# Nanobody edits against a histidine kinase/HSP90-like ATPase domain

The target was a histidine kinase/HSP90-like ATPase domain-containing protein from Finegoldia.

Target sequence: MEEFRLSFQNEKENVSLIRLSASFIAMKCGFSVDDIEDIKLCASECLNLQRNRSKIIDCTMTIDDESLTLIFKLDGFNPRENNEKDKISEMIIQSLMDEYEINGSEIKVIKNRK

Starting nanobody, numbered sequentially rather than by an antibody scheme: QVQLVESGGGLVQPGGSLRLSCAASGFTLSDSITTWVRQAPGKGPEWIAVIQPSGGTARTDSTKGRFTISRDNAKNTLYLQMTSLKPEDTALYYCAKIDIDPDTDHKIYRGPGTQVTVSS

A model of the two together, with the target as the first chain:
Amino acid sequence: MEEFRLSFQNEKENVSLIRLSASFIAMKCGFSVDDIEDIKLCASECLNLQRNRSKIIDCTMTIDDESLTLIFKLDGFNPRENNEKDKISEMIIQSLMDEYEINGSEIKVIKNRK
Amino acid sequence: QVQLVESGGGLVQPGGSLRLSCAASGFTLSDSITTWVRQAPGKGPEWIAVIQPSGGTARTDSTKGRFTISRDNAKNTLYLQMTSLKPEDTALYYCAKIDIDPDTDHKIYRGPGTQVTVSS
């Protein structure tokens, strides 16, 4: 099991950092091209959900034999207070990943190796 | 030119079924994120379901599993299968292509929509 941690300001221009990191890690671990694209897009949507809710994004990426897991830690997200922009982002994430869980301070997504 | 044209709407009784179609041109459905959206009179748009290039799907909980998105890649056509229709499903339904730009919000290309009216 490998673990990678990133911490950066929650700014629009920093989306590339997470996309590049997730893409590199998924490629290194043998995910298919289609799965890598899903992972990159999912990472972007997770940041979109967070953009106006915390100043700092703390992301942990964990790889084992079965899956890649991304965990974003942040302040004060309430999934029951959805607007339509958040709703489409959540639906996109759910359609891309094998597992999706969000609570008040954390987004967790999992893509299984195929 | 990206173009989306919906069809299959109409008047249907409660409990009925409809299948909406969306003919896409100017792009390949299987390379794009595509979705169904509905808008009832006086309300904001509501995202119904989405399908990814990879074939992964998700749908809104608000329809309680009654609506299913699918596509036929050979016909470049997106579908929404609607069952157990209720009066509250009355809305303009349209399909859309979503482009995600890393530097901006989503870019959305939509069709003119097809009206679904559920009434006795």
């Amino acid at each position: 099991m490998e673990e990678f941690r990133l911490s950066f300001q929650n700014e629009k221009e920093n989306v590339s950092l997470i996309r590049l990191s997730a893409s590199f890690i998924a490629m290194k671990c043998g995910f298919s091209v289609d799965d890598i694209e899903d992972i990159k897009l999912c990472a972007s949507e997770c940041l979109n959900l967070q953009r106006n809710r915390s100043k700092i994004i703390d992301c942990t990426m964990t790889i084992d034999d079965e899956s890649l897991t991304l965990i974003f830690k942040l302040d004060g997200f309430n999934p029951r207070e959805n607007n339509e922009k958040d709703k489409i982002s959540e639906m996109i994430i759910q359609s891309l990943m094998d597992e999706y869980e969000i609570n008040g301070s954390e987004i967790k997504v999992i893509k299984n190796r195929k | 030119q990206v173009q989306l044209v919906e069809s299959g709407g109409g008047l249907v009784q409660p409990g009925g079924s409809l299948r909406l179609s969306c003919a896409a041109s100017g792009f390949t459905l299987s390379d794009s994120i595509t979705t169904w959206v509905r808008q009832a009179p006086g309300k904001g748009p509501e995202w119904i379901a989405v399908i990814q290039p990879s074939g992964g799907t998700a749908r809104t909980d608000s329809t309680k599993g009654r609506f299913t998105i699918s596509r036929d890649n050979a016909k470049n056509t997106l579908y929404l299968q609607m069952t157990s229709l209720k009066p509250e499903d009355t809305a303009l339904y349209y399909c859309a292509k979503i482009d995600i730009d890393p530097d901006t919000d989503h870019k959305i290309y939509r069709g003119p929509g097809t009206q679904v009216t559920v009434s006795s």

No experimental measurements stand behind the structures or binding outcomes below; all are predictions.

## Trial 1: P102D

The P102D variant was expected to bind the target more tightly than the starting design. In the binder's CDR3 loop, proline had rested against target R19, whereas aspartate found no stable partner. Binder D105 also lost its salt bridge to target R51. A negative charge may have suited the surroundings of R19, but the contacts did not explain the gain. This variant became the template, the design on which further edits were made.

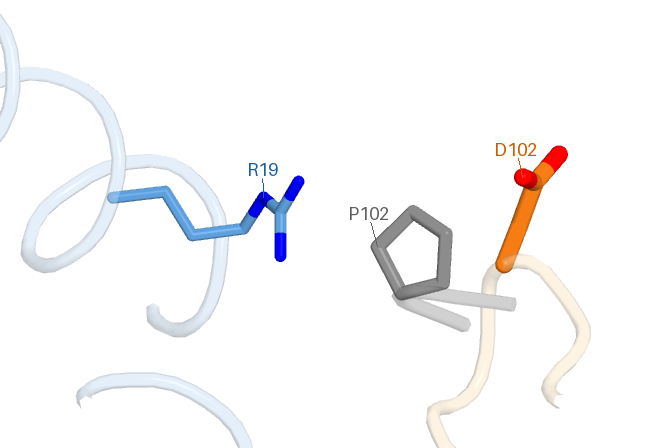
P102D beside target R19, with the old side chain in gray, the new one in orange and target residues in blue. Here and below, any dashes link polar atoms that lie close in one sampled model; the discussion ignores those that don't recur across predictions.

## Trial 2: T104V

With T104V in place, predicted binding was about the same as for the template. Threonine in CDR3 had made side-chain and backbone hydrogen bonds to target N48, while valine only grazed target R51. Those bonds apparently added little net stability. The edit was not kept.

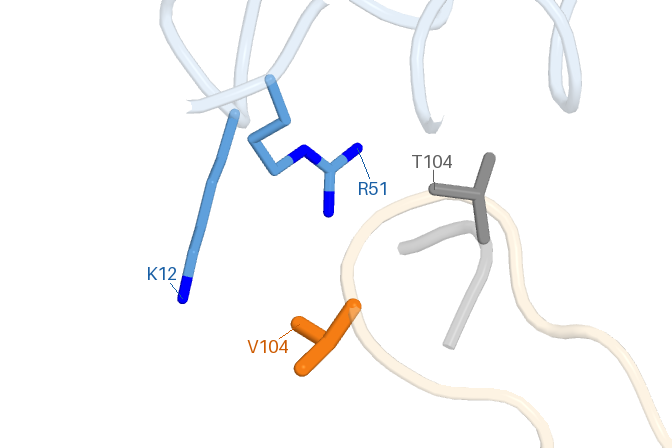
T104V near target K12 and R51, with the old binder overlaid on the new pose.

## Trial 3: I33L, Q52L and D105K

The I33L/Q52L/D105K variant's modelled engagement with the target faded sharply. In the template, I33 in CDR1 had brushed target L41, Q52 in CDR2 had contacted target S95 and L96, and D105 in CDR3 had lacked a steady partner. The variant could not be placed reliably on the target, so neither a contact nor a single edit could be blamed. The template was retained.

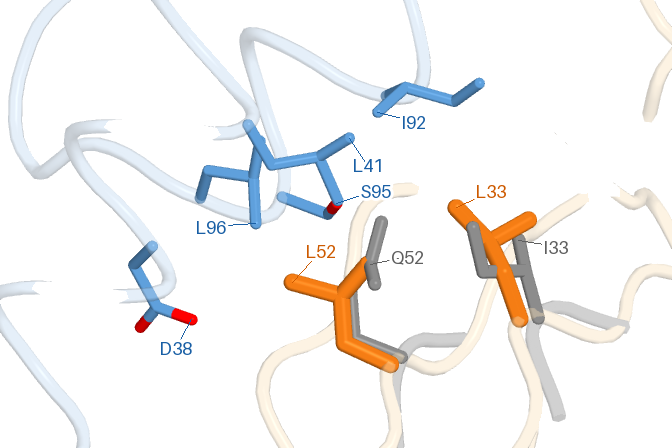
Q52L and I33L with target D38, L41, I92, S95 and L96.

## Trial 4: Q52V

Predicted affinity after Q52V was greatly improved. Valine gave up glutamine's hydrogen bond to target S95 but still lay against S95 and L96. Elsewhere, binder I33 and V50 gained packing against target I92, and binder S54 formed a hydrogen bond to target D38. A compact nonpolar side chain probably suited this largely hydrophobic helical surface and let its neighbors settle closer. The variant became the template.

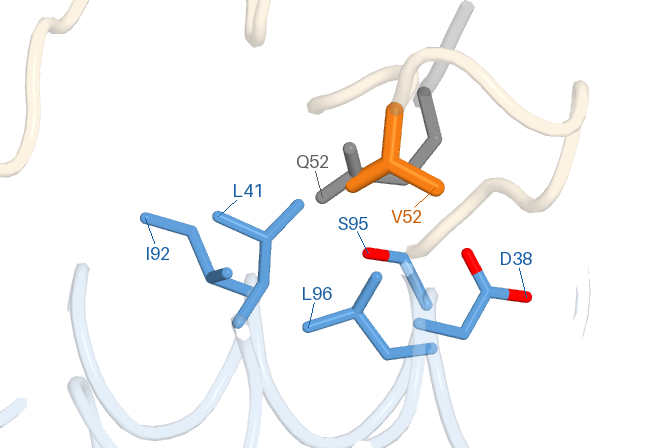
Q52V with target D38, L41, I92, S95 and L96.

## Trial 5: A58S, I100H and T104V

According to the model, A58S, I100H and T104V together likely enhanced binding. In CDR2, S58 kept alanine's packing against target M91, Q94 and S95, and added hydrogen bonds to S95 and the M91 backbone. In CDR3, I100 had leaned on target E45, whereas histidine hydrogen-bonded to it and also reached target S44, plausibly a better match for a polar, acidic patch. Binder V104 made only glancing contact with target R51, much as threonine had. This trial alone could not apportion the gain, and all three edits entered the template.

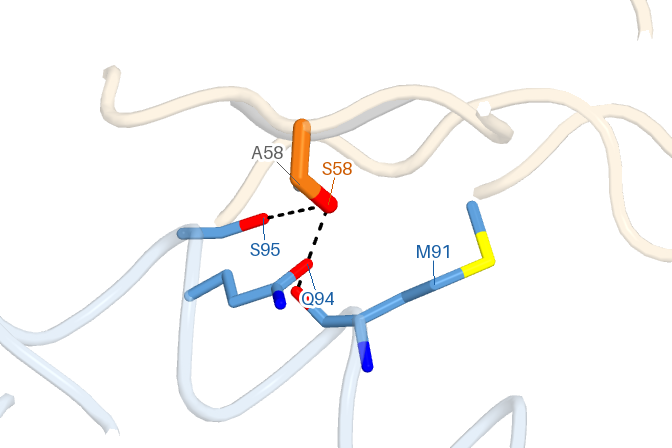
A58S with target M91, Q94 and S95.

## Trial 6: R59Y

The R59Y variant was expected to bind about as well as the template. Both side chains at this CDR2 position only skimmed target M91, which suggested a peripheral role. Binder W47, in the framework, lost its packing against M91 at no evident cost. The edit was not adopted.

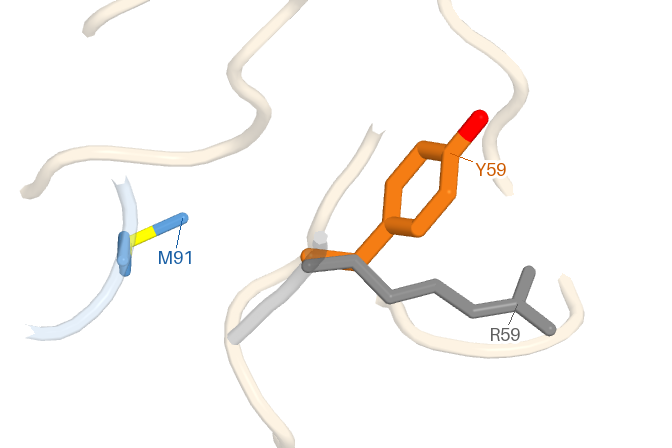
R59Y beside target M91.

## Trial 7: I33W, H100G and H106Q

With I33W, H100G and H106Q in place, computed binding was far weaker than for the template. Binder I33 had sat against target L41 and I92, and both CDR3 histidines had hydrogen-bonded to target E45. No dependable pose emerged for the variant. Crowding by tryptophan and loss of the histidine contacts were both plausible causes, but could not be separated. The edits were discarded.

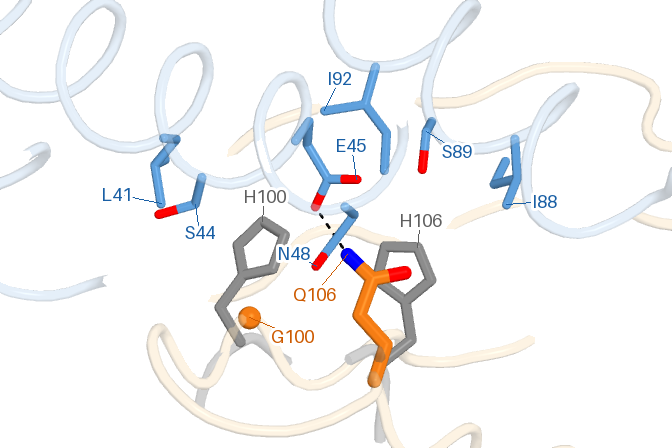
H106Q and H100G with target L41, S44, E45, N48, I88, S89 and I92.

## Trial 8: V52Q, H100I and D102E

The V52Q/H100I/D102E variant's predicted engagement fell steeply. Binder Q52 regained its hydrogen bond to target S95, but binder S58 lost its own bonds to that residue, and binder V50 parted from target I92. Isoleucine at 100 met target L41 instead of S44 and E45. A new salt bridge from binder E102 to target R19 did not compensate, nor did contacts from binder D103 to target K12 and R51. Given trial 4, restoring glutamine probably contributed, although its share was not isolated here. The template stood.

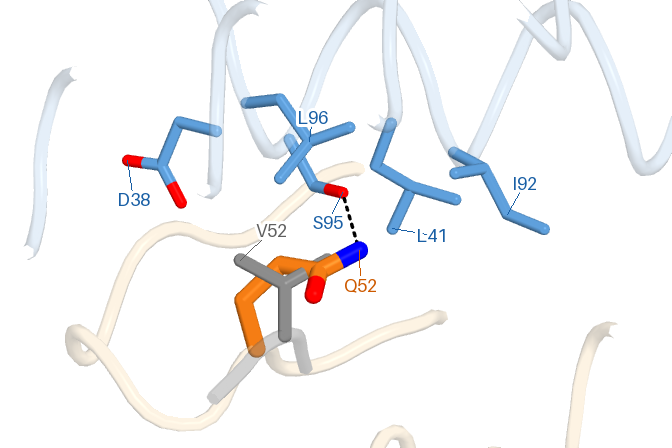
V52Q with target D38, L41, I92, S95 and L96.

## Trial 9: S58A

Computed affinity after S58A was essentially unchanged. Alanine lost serine's hydrogen bonds but preserved the packing against target M91, Q94 and S95, so fit seemed to matter more than the hydroxyl. Because T104V had also been neutral on an earlier template, I100H was the likeliest source of the gain in trial 5, though it was never tested alone. The template kept S58.

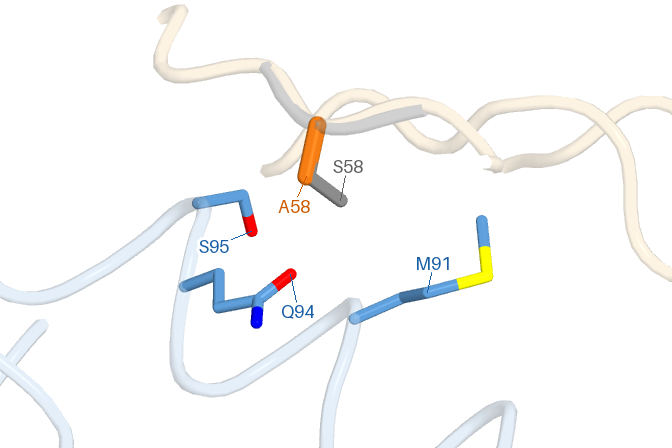
S58A with target M91, Q94 and S95.

## Trial 10: S58Y

The model indicated that S58Y likely diminished binding. Tyrosine still contacted target M91, Q94 and S95, without serine's hydrogen bonds. Binder I33 and V50 lost their packing against target L41 and I92, respectively, and binder W47 lost its hydrogen bond to the target E84 backbone. New contacts formed from binder S54 to target D34 and from binder H106 to target I88 and S89. Since alanine had been tolerated, the likelier cause was a bulky ring shifting the interface. The edit was dropped.

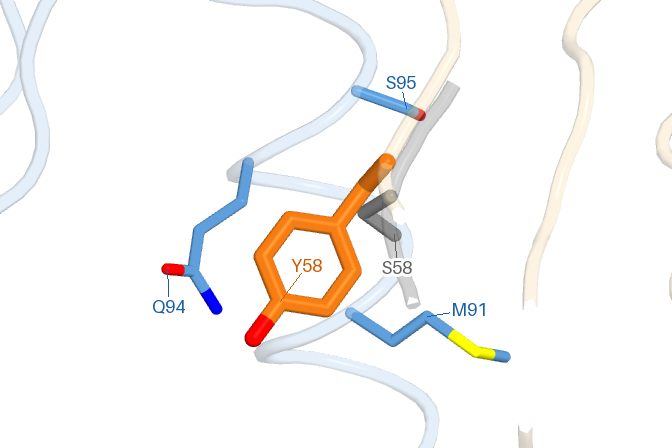
S58Y with target M91, Q94 and S95.

## Trial 11: D105E

The D105E variant was predicted to bind as tightly as the template. In this template, binder D105 formed salt bridges with target R51 and K85, and glutamate preserved both. These long, flexible basic side chains could presumably accommodate either length of acid. D105 was retained.

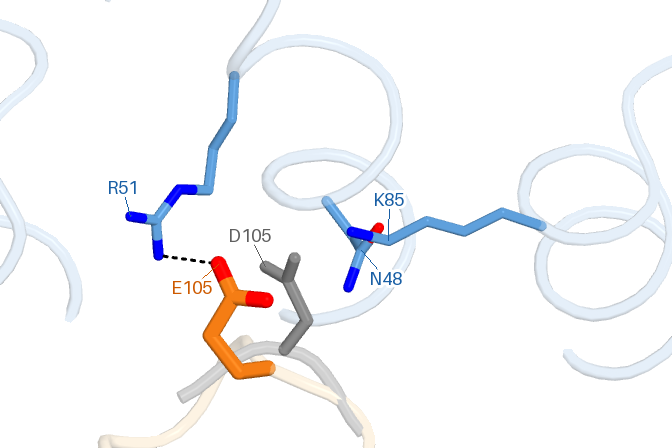
D105E with target N48, R51 and K85.

## Trial 12: S58F

With S58F in place, modelled binding was much weaker than for the template. Phenylalanine lay against target M91, Q94 and S95 but made none of serine's hydrogen bonds, and binder W47 again lost its bond to the target E84 backbone. This supported a size limit at position 58, although the contacts did not explain why phenylalanine fared worse than tyrosine. The edit was rejected.

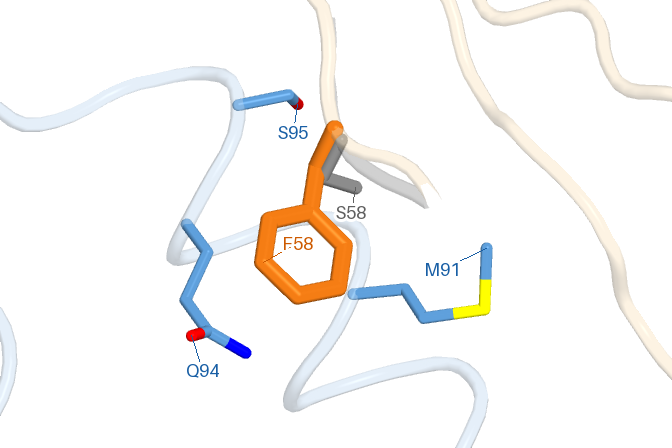
S58F with target M91, Q94 and S95.

## Trial 13: D102E

The D102E variant's predicted engagement remained steady. Aspartate had lightly touched target K12 and V15, and glutamate only brushed K12, against which binder V104 now packed. The salt bridge to target R19 seen in trial 8 did not appear. Either acid seemed acceptable at this loosely engaged position, and the template kept D102.

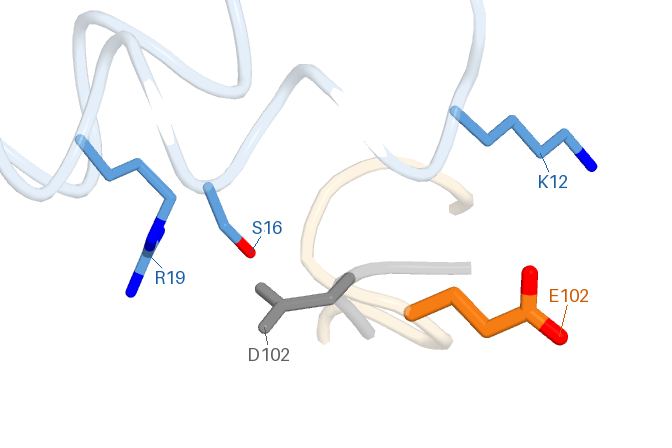
D102E with target K12, S16 and R19.

## Trial 14: T35F, V50F and S54N

Expected affinity after T35F, V50F and S54N was greatly reduced. In the template, binder T35 had grazed target I88, binder V50 had nestled against target M91 and I92, and binder S54 had hydrogen-bonded to target D38. The variant's placement was too uncertain to assign new contacts. Two added rings may have overfilled the space beside the target helix, but no edit could be singled out. None was carried forward.

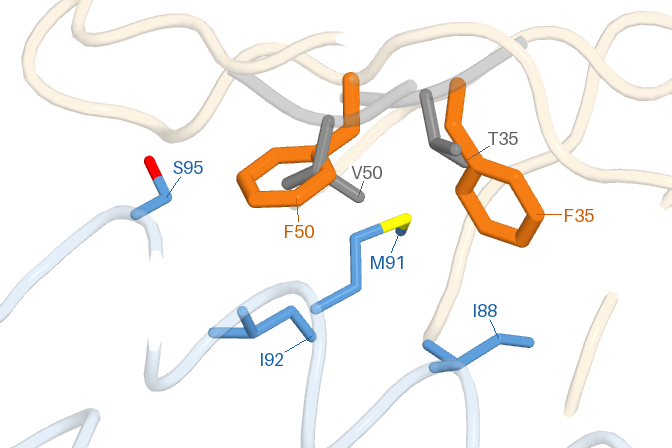
V50F and T35F with target I88, M91, I92 and S95.

## Trial 15: V50Y

In the model, V50Y likely diminished binding by a wide margin. Tyrosine kept valine's contacts with target M91 and I92 and extended to target I88, which binder H106 now also met. However, binder I98 lost its packing against I88, and binder W47 lost both its contact with M91 and its hydrogen bond to the target E84 backbone. The larger CDR2 side chain appeared to displace neighbors that already fitted the helix. V50 was retained.

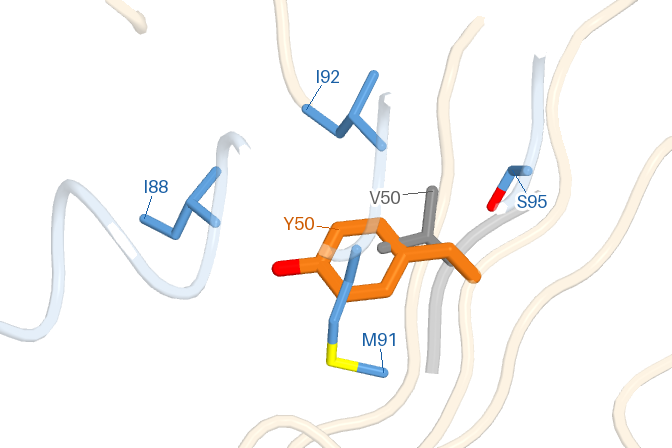
V50Y with target I88, M91, I92 and S95.

## Trial 16: T35M

The T35M variant was expected to bind about as well as the template. Threonine in CDR1 had scarcely reached target I88, whereas methionine packed against target M91, and binder H106 gained contact with I88. In exchange, binder W47 lost its M91 packing and its bond to target E84, and binder S58 lost a backbone hydrogen bond to target S95. Gains and losses may have cancelled, and the edit was not kept.

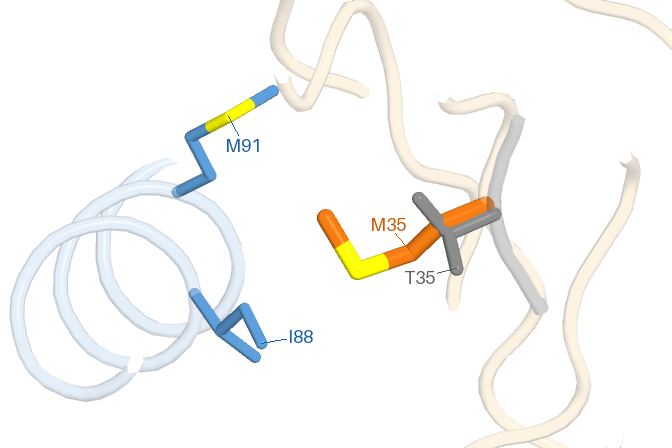
T35M with target I88 and M91.

## Final design and the target's preferences

The best design was the template established in trial 5, carrying P102D, Q52V, A58S, I100H and T104V. It was predicted to bind far better than the starting nanobody, and its interface was modelled with confidence.

Final sequence: QVQLVESGGGLVQPGGSLRLSCAASGFTLSDSITTWVRQAPGKGPEWIAVIVPSGGTSRTDSTKGRFTISRDNAKNTLYLQMTSLKPEDTALYYCAKIDHDDDVDHKIYRGPGTQVTVSS

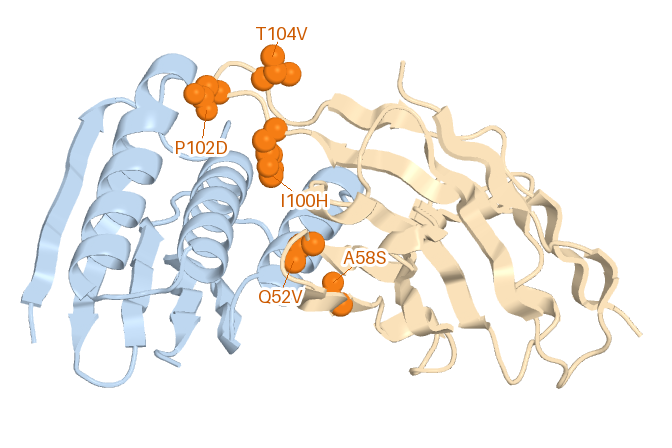
The final complex, with the target in pale blue, the binder in pale orange and side chains that differ from the start as orange spheres.

The predictions favored a closely fitted hydrophobic surface, formed by binder I33, W47, V50, V52 and I98, against target I88, M91, I92 and L96. Valine in place of glutamine at 52 gave the largest single-edit gain. Binder position 58 did best with a small side chain, either serine or alanine.

Around this core, the favored design paired binder H100 and H106 with target E45, binder S54 with target D38, and binder T60 with target K87, although these pairings were not tested singly. Either acid at binder position 105 served target R51 and K85. At position 102, aspartate outperformed proline and glutamate did as well, while the substitutions at 59 and 104 made little difference.

The predictions disfavored aromatic rings at binder positions 50 and 58, and glutamine at 52. Added contacts or hydrogen bonds did not by themselves improve predicted binding; the preference was for compact side chains that left their neighbors' packing intact.